# Point mutations in a minibinder against a metal-binding protein

The target was a metal-binding protein, or possibly one domain of it, with this sequence: MTHMTRRRLLVSATSLFGMMPFAAAAQDSAPTIHVVKDRNCGCCAAWVEILRNAGFTVTTEASMGTLLIRHKLENGIPQAMHSCHTGEVAGYMIEGHVPPADIRRLLAEHPDAIGLAVPDMPYGSPGMGPEYQREAYDVFLMRKDGSTDVFSRYEAA

The starting design was a 66-residue helical minibinder: HYYYYDFFDNGYSASLFYALRRAYRRGLSLEEAARRYERAFGRDLDRFYRAARFFREYGYRRYFRQ

Predicted complex (target, then binder):
Amino acid sequence: MTHMTRRRLLVSATSLFGMMPFAAAAQDSAPTIHVVKDRNCGCCAAWVEILRNAGFTVTTEASMGTLLIRHKLENGIPQAMHSCHTGEVAGYMIEGHVPPADIRRLLAEHPDAIGLAVPDMPYGSPGMGPEYQREAYDVFLMRKDGSTDVFSRYEAA
Amino acid sequence: HYYYYDFFDNGYSASLFYALRRAYRRGLSLEEAARRYERAFGRDLDRFYRAARFFREYGYRRYFRQ
């Protein structure tokens, strides 16, 4: 009695592979991120460049001292969530050194929220020193009532 | 209640303030914070030392209370 069950994998010539000349390029029509930062903030500029290298269009505006803080407060960013720069994309606030992947996830999920924050300047977060020396930090979802939830968690490297 | 306005009015940057606030929240000394963040700030060590003296003068806890 022989129980040879052979699954035959037929490799068929498929005409399903049409030419997709710009499918990968078309995915890069992401909204523009506008970033308000101190004129001379090197880590802010590094974060902007990381976003550009990830395929975002980024514009910048210089703001200083109390004007930058007022901008954060006027947009409902809780004081505990403040960082060195403030971005905006598609109606969401992006406070601090938020990784590009979390911005894309935010835009894909489209939650009813203020936006995302990485409070302060965690070492090894995007634009703030080398990632291989990263300290642990969280990305927070800022809710419209002023509360926050963990959106993503980054372990220490 | 907005003590960080005094920090900025003395010419220190937002990036320095929030780097030091992070270090405080982690329980690092100012000296440990200076070593930790020196690379991220480049050669801006003098601003770091001035900020450290500023925090001691104004009471470190008042700037970083939750």
């Amino acid at each position: 009695m022989t129980h040879m069950t052979r699954r035959r994998l037929l490799v068929s010539a498929t005409s399903l592979f049409g030419m997709m000349p710009f499918a990968a390029a078309a995915q890069d029509s992401a909204p523009t991120i506008h970033v308000v930062k101190d004129r001379n903030c090197g880590c802010c500029a590094a974060w902007v460049e990381i976003l550009r290298n990830a395929g975002f269009t980024v514009t910048t505006e210089a703001s200083m001292g109390t004007l930058l803080i007022r901008h954060k407060l006027e947009n409902g960013i809780p004081q505990a969530m403040h960082s060195c720069h403030t971005g905006e994309v598609a109606g969401y606030m992006i406070e601090g050194h938020v990784p590009p992947a979390d911005i894309r996830r935010l835009l894909a999920e489209h939650p009813d929220a203020i936006g995302l924050a990485v409070p302060d300047m965690p070492y090894g977060s995007p634009g703030m020193g080398p990632e291989y020396q990263r300290e642990a930090y969280d990305v927070f979802l800022m809710r419209k009532d002023g509360s926050t939830d963990v959106f993503s968690r980054y372990e220490a490297a | 209640h907005y003590y960080y306005y005094d920090f900025f009015d003395n010419g220190y940057s937002a990036s320095l303030f929030y780097a030091l606030r992070r270090a405080y929240r982690r329980g690092l000394s100012l000296e440990e914070a200076a070593r930790r963040y020196e690379r991220a700030f480049g050669r801006d060590l003098d601003r770091f030392y001035r900020a450290a003296r500023f925090f001691r003068e104004y009471g470190y806890r008042r700037y970083f209370r939750q």

The target site consisted mostly of loops and included Asp38 to Cys43, Gly65 to Lys72, Gln79 to Cys84, and Pro119 to Tyr137. All structures and outcomes were computed rather than measured, with binding judged from each variant's predicted interface. Each candidate carried one mutation of the parent sequence, the best binder up to that point.

## Ala14 to Val

The binder carrying Ala14 to Val was predicted to outperform the parent sequence. In the binder's second helix, alanine had offered only a backbone hydrogen bond to target Asp38. Valine kept it and nestled against target Gly65, Leu68, Ile69 and Cys84, probably filling a hydrophobic recess. This candidate became the parent sequence.

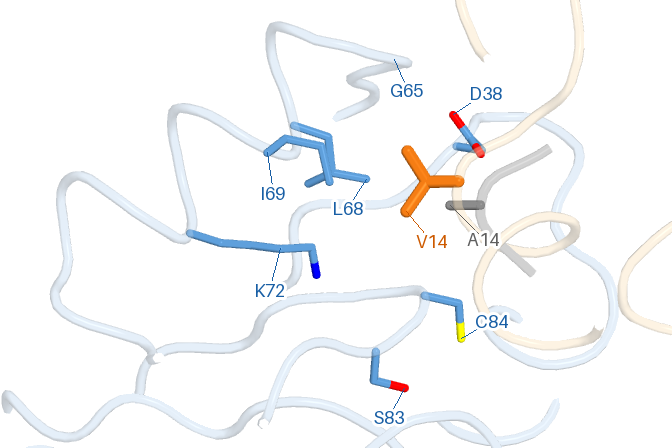
Ala14 (gray) to Val (orange), with target residues in blue, including Asp38, Leu68, Ile69 and Cys84. In every panel, a dashed line is a polar contact in that particular model; some don't hold up in repeat predictions, and the text doesn't count them.

## Arg36 to Phe

The Arg36 to Phe mutant was expected to bind far less avidly than the parent sequence. Both side chains lay against target Tyr123 from the third helix, but binder Arg39 lost its backbone hydrogen bonds to target Gly42 and Cys43. Other contacts formed, leaving the size of the penalty unexplained. Arg36 was retained.

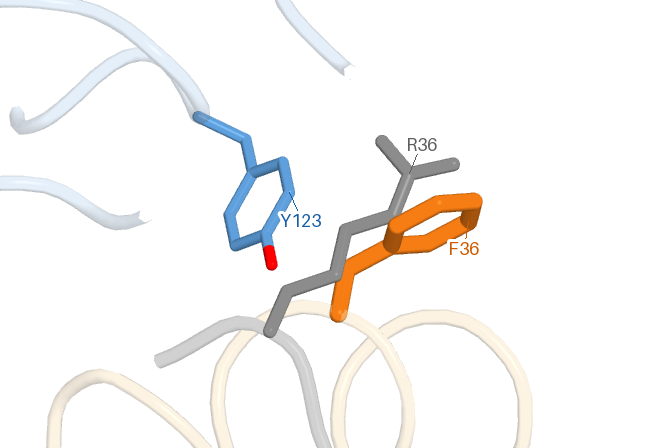
Arg36 to Phe beside target Tyr123.

## Tyr37 to Ile

The Tyr37 to Ile variant was modelled as a weaker binder than the parent sequence and was discarded. This third-helix tyrosine had touched target Met121, Tyr123 and Met128 and hydrogen-bonded to Glu135. Isoleucine, shorter and lacking a hydroxyl, made no lasting contact.

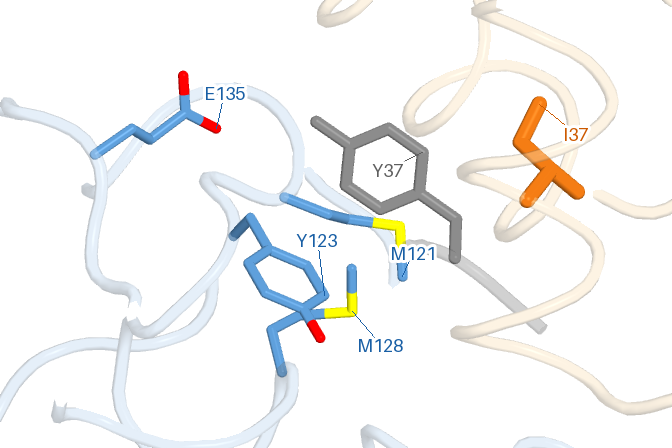
Tyr37 to Ile with target Met121, Tyr123, Met128 and Glu135.

## Tyr18 to Lys

With Tyr18 to Lys, the binder was predicted to fall far short of the parent sequence. From the second helix, tyrosine had rested against target Ile69, His82 and Ser83, hydrogen-bonding to His82. The candidate could not be placed reliably on the target, so its contacts could not be interpreted. Tyr18 stayed.

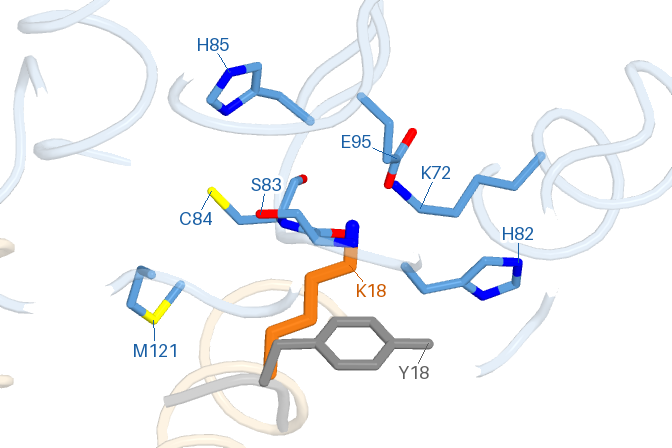
Tyr18 to Lys, overlaid on the parent's pose, near target His82, Ser83 and Cys84.

## Val14 to Leu

The Val14 to Leu mutant was expected to bind less tightly than the parent sequence. Leucine still reached target Gly65, Leu68 and Ile69 but lost Cys84 and the backbone bond to Asp38. Valine was kept, its shape apparently suiting the recess better than the smaller alanine or the longer leucine.

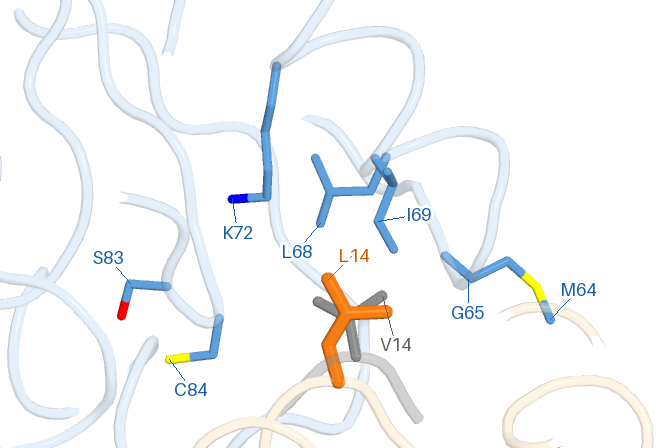
Val14 to Leu among target Gly65, Leu68, Ile69 and Cys84.

## Asp6 to Glu

The Asp6 to Glu variant was about equal to the parent sequence in computed binding and was not adopted. Neither acid made steady contact with the target from this first-helix position, so the extra methylene presumably mattered little.

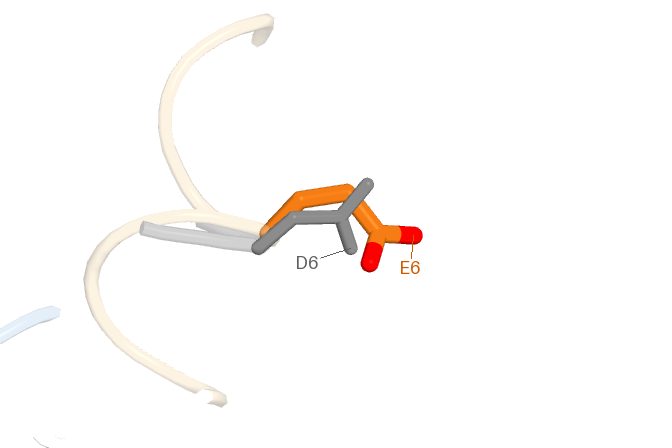
Asp6 to Glu, with no target residue near enough to draw.

## Arg22 to Lys

The binder carrying Arg22 to Lys was predicted to underperform the parent sequence by a wide margin. This second-helix arginine had contacted target Asp120 and Pro122, formed a salt bridge with Glu135 and hydrogen-bonded to the Ala136 backbone. Lysine kept the salt bridge but lost target Pro122 and Ala136, suggesting that charge could not replace arginine's reach and branched guanidinium group. Arg22 remained.

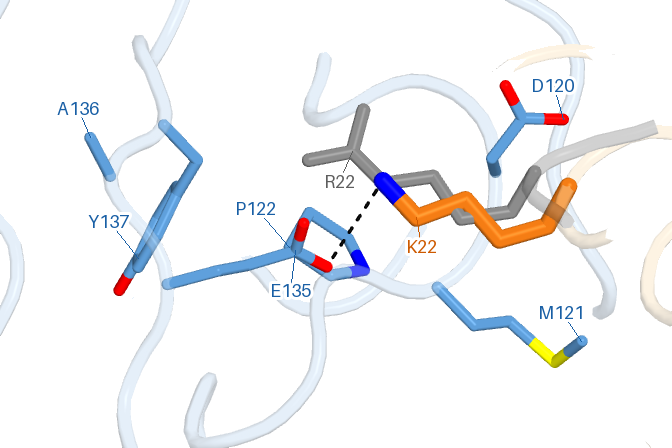
Arg22 to Lys with target Asp120, Pro122, Glu135 and Ala136.

## Tyr37 to Val

The Tyr37 to Val mutant was expected to bind less avidly than the parent sequence and was set aside. Like isoleucine, valine gave up all of the tyrosine's target contacts. A new salt bridge from binder Arg36 to target Glu135 apparently did not compensate.

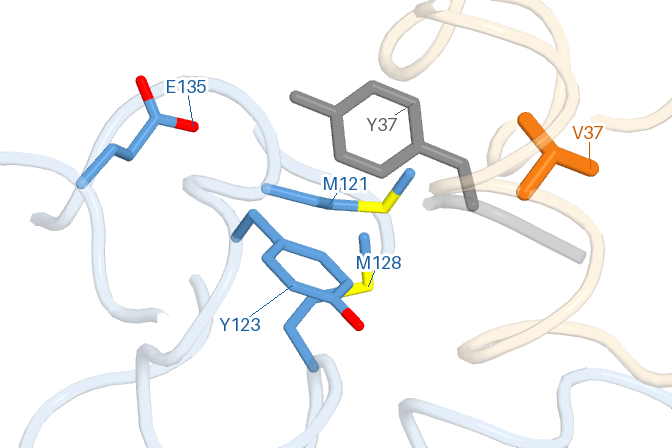
Tyr37 to Val with target Met121, Tyr123, Met128 and Glu135.

## Ser15 to Met

The Ser15 to Met variant was a weaker predicted binder than the parent sequence. In the second helix, serine had touched target Cys41, and methionine added Cys43, Cys84 and Met121. However, binder Tyr5, Tyr37 and Arg39 lost contacts, so the extra bulk may have shifted the interface. Serine was retained.

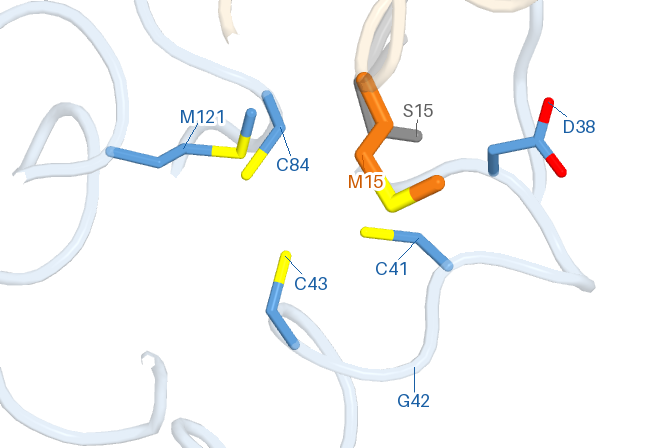
Ser15 to Met near target Cys41, Cys43, Cys84 and Met121.

## Tyr18 to Arg

With Tyr18 to Arg, the binder was predicted to perform far worse than the parent sequence, which was kept. Arginine made extensive contacts, including a salt bridge with target Asp120. Meanwhile binder Arg25 lost its bridge to that residue, and binder Arg21 lost its hydrogen bonds to the target backbone at Gln79 and His82. The new arginine may have competed with its neighbours.

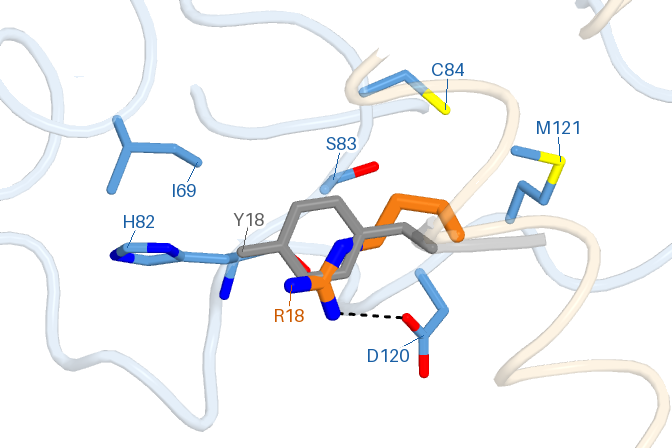
Tyr18 to Arg with target His82, Ser83, Asp120 and Met121.

## Arg22 to Asp

The Arg22 to Asp mutant was expected to bind far more weakly than the parent sequence and was dropped. Aspartate lost the links to target Pro122, Glu135 and Ala136 and placed a negative charge beside target Asp120, where repulsion was likely.

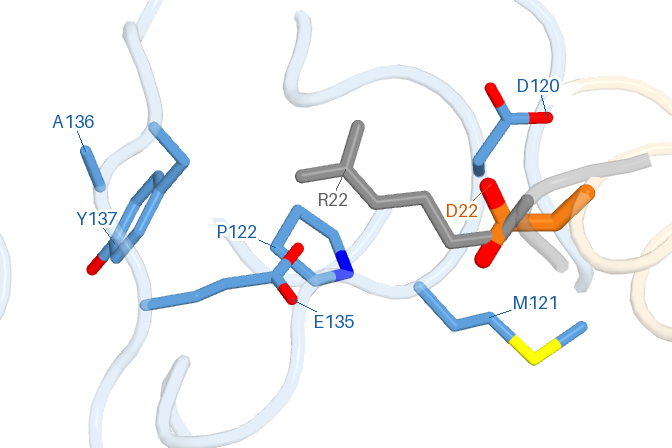
Arg22 to Asp with target Asp120, Pro122 and Glu135.

## His1 to Ser

The His1 to Ser variant differed little from the parent sequence in modelled binding. Neither residue engaged the target consistently from the binder's N-terminal loop, and histidine was left in place.

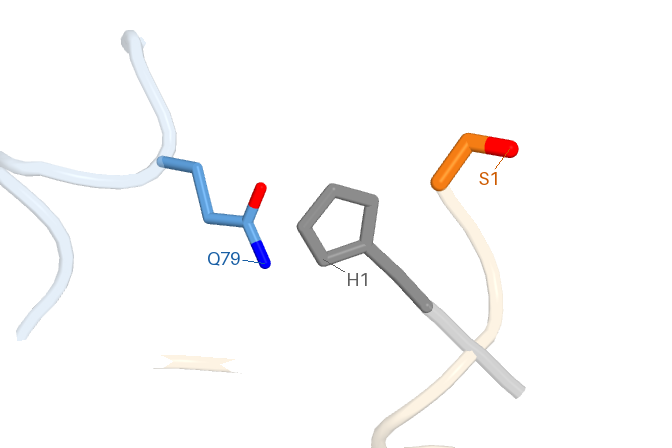
His1 to Ser with target Gln79.

## Tyr18 to Gln

The binder carrying Tyr18 to Gln was predicted to underperform the parent sequence. Glutamine touched target Ser83, Cys84 and Met121 but lost Ile69 and His82. The penalty was smaller than with lysine or arginine, suggesting that losing the phenolic ring was costly and adding positive charge compounded the cost. Tyrosine was kept.

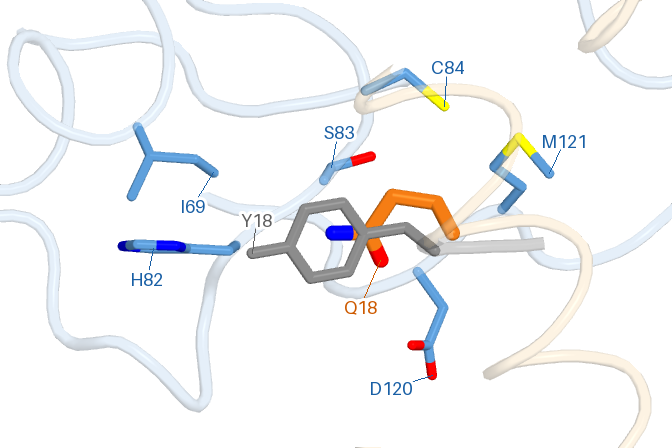
Tyr18 to Gln among target Ile69, His82, Ser83 and Met121.

## Arg22 to Glu

The Arg22 to Glu mutant was expected to bind less avidly than the parent sequence and was not carried forward. Glutamate lay against target Asp120 and Met121, replacing the salt bridge with a like charge near Asp120 and Glu135. It nevertheless cost less than lysine or aspartate, so charge alone could not explain this position. A new hydrogen bond from binder Arg26 to the target Ala136 backbone may have softened the loss.

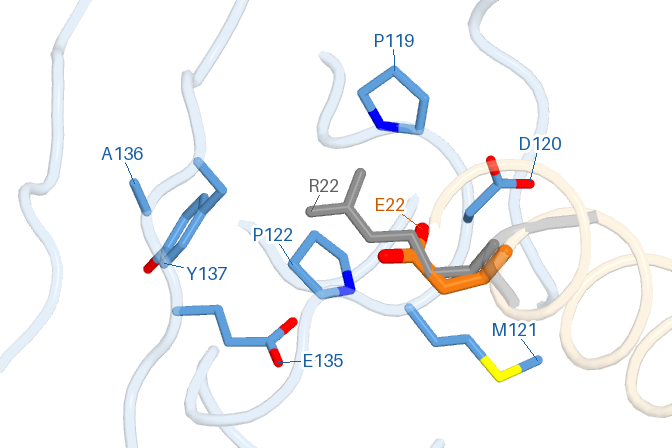
Arg22 to Glu with target Asp120, Met121, Glu135 and Ala136.

## Phe8 to Glu

The Phe8 to Glu variant was computed to be a weaker binder than the parent sequence. The first-helix phenylalanine had covered target Gly65 and Ile69. Glutamate hydrogen-bonded to the Gly65 backbone but lost Ile69, probably a poor exchange for hydrophobic burial. Phe8 stayed.

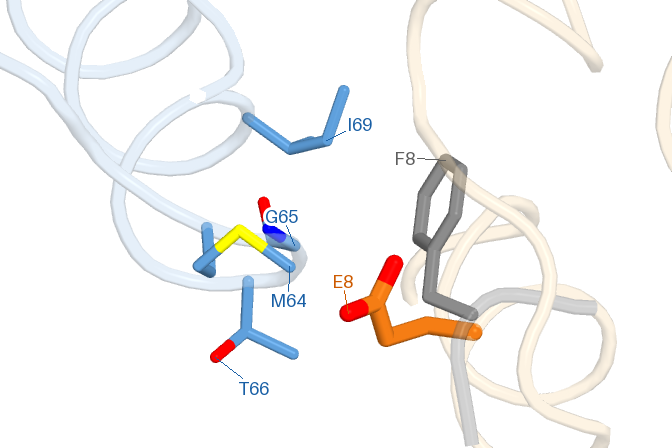
Phe8 to Glu beside target Gly65, Thr66 and Ile69.

## Phe41 to Asn

With Phe41 to Asn, the binder was predicted to outperform the parent sequence. This third-helix phenylalanine had made no stable target contact, whereas asparagine hydrogen-bonded to the backbone of target Gly42 and Cys43 and leaned against Cys43. Its small amide probably suited the loop's peptide groups. Contacts also shifted elsewhere: binder Arg36 gained a salt bridge to target Glu135, while binder Tyr37 left target Met128. The mutation was kept.

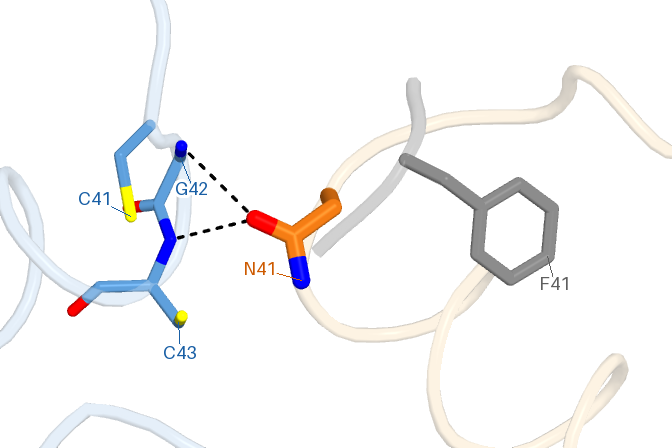
Phe41 to Asn near target Cys41, Gly42 and Cys43, with the earlier binder overlaid on the new pose.

## Ala14 to Val with Phe41 to Asn

The best design combined these two mutations, had a confidently modelled interface and far surpassed the starting design in predicted binding. Its sequence was: HYYYYDFFDNGYSVSLFYALRRAYRRGLSLEEAARRYERANGRDLDRFYRAARFFREYGYRRYFRQ

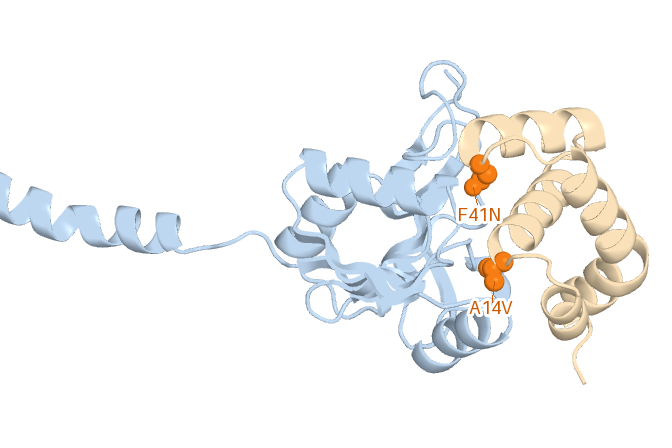
The final complex, with the target pale blue, the binder pale orange, and binder Val14 and Asn41 as orange spheres.

The predictions favored an interface centred on the binder's second helix: a compact valine at 14 against target Leu68, Ile69 and Cys84, tyrosine at 18 against target His82, and arginine at 22 reaching target Glu135 and Ala136. Binder Arg21 and Arg25 paired with target Asp120, although neither was mutated. On the flanking helices, the predictions preferred aromatic residues at 8 and 37, arginine over phenylalanine at 36, and a small hydrogen-bonding amide at 41.

They disfavored extra bulk at binder positions 14 and 15, acids at 8 and 22, lysine at 22, short aliphatic residues at 37, and every tested replacement of Tyr18, especially the cations. Mutations at 1 and 6 made little difference. Added contacts did not guarantee better predicted binding, and had to be weighed against those lost elsewhere.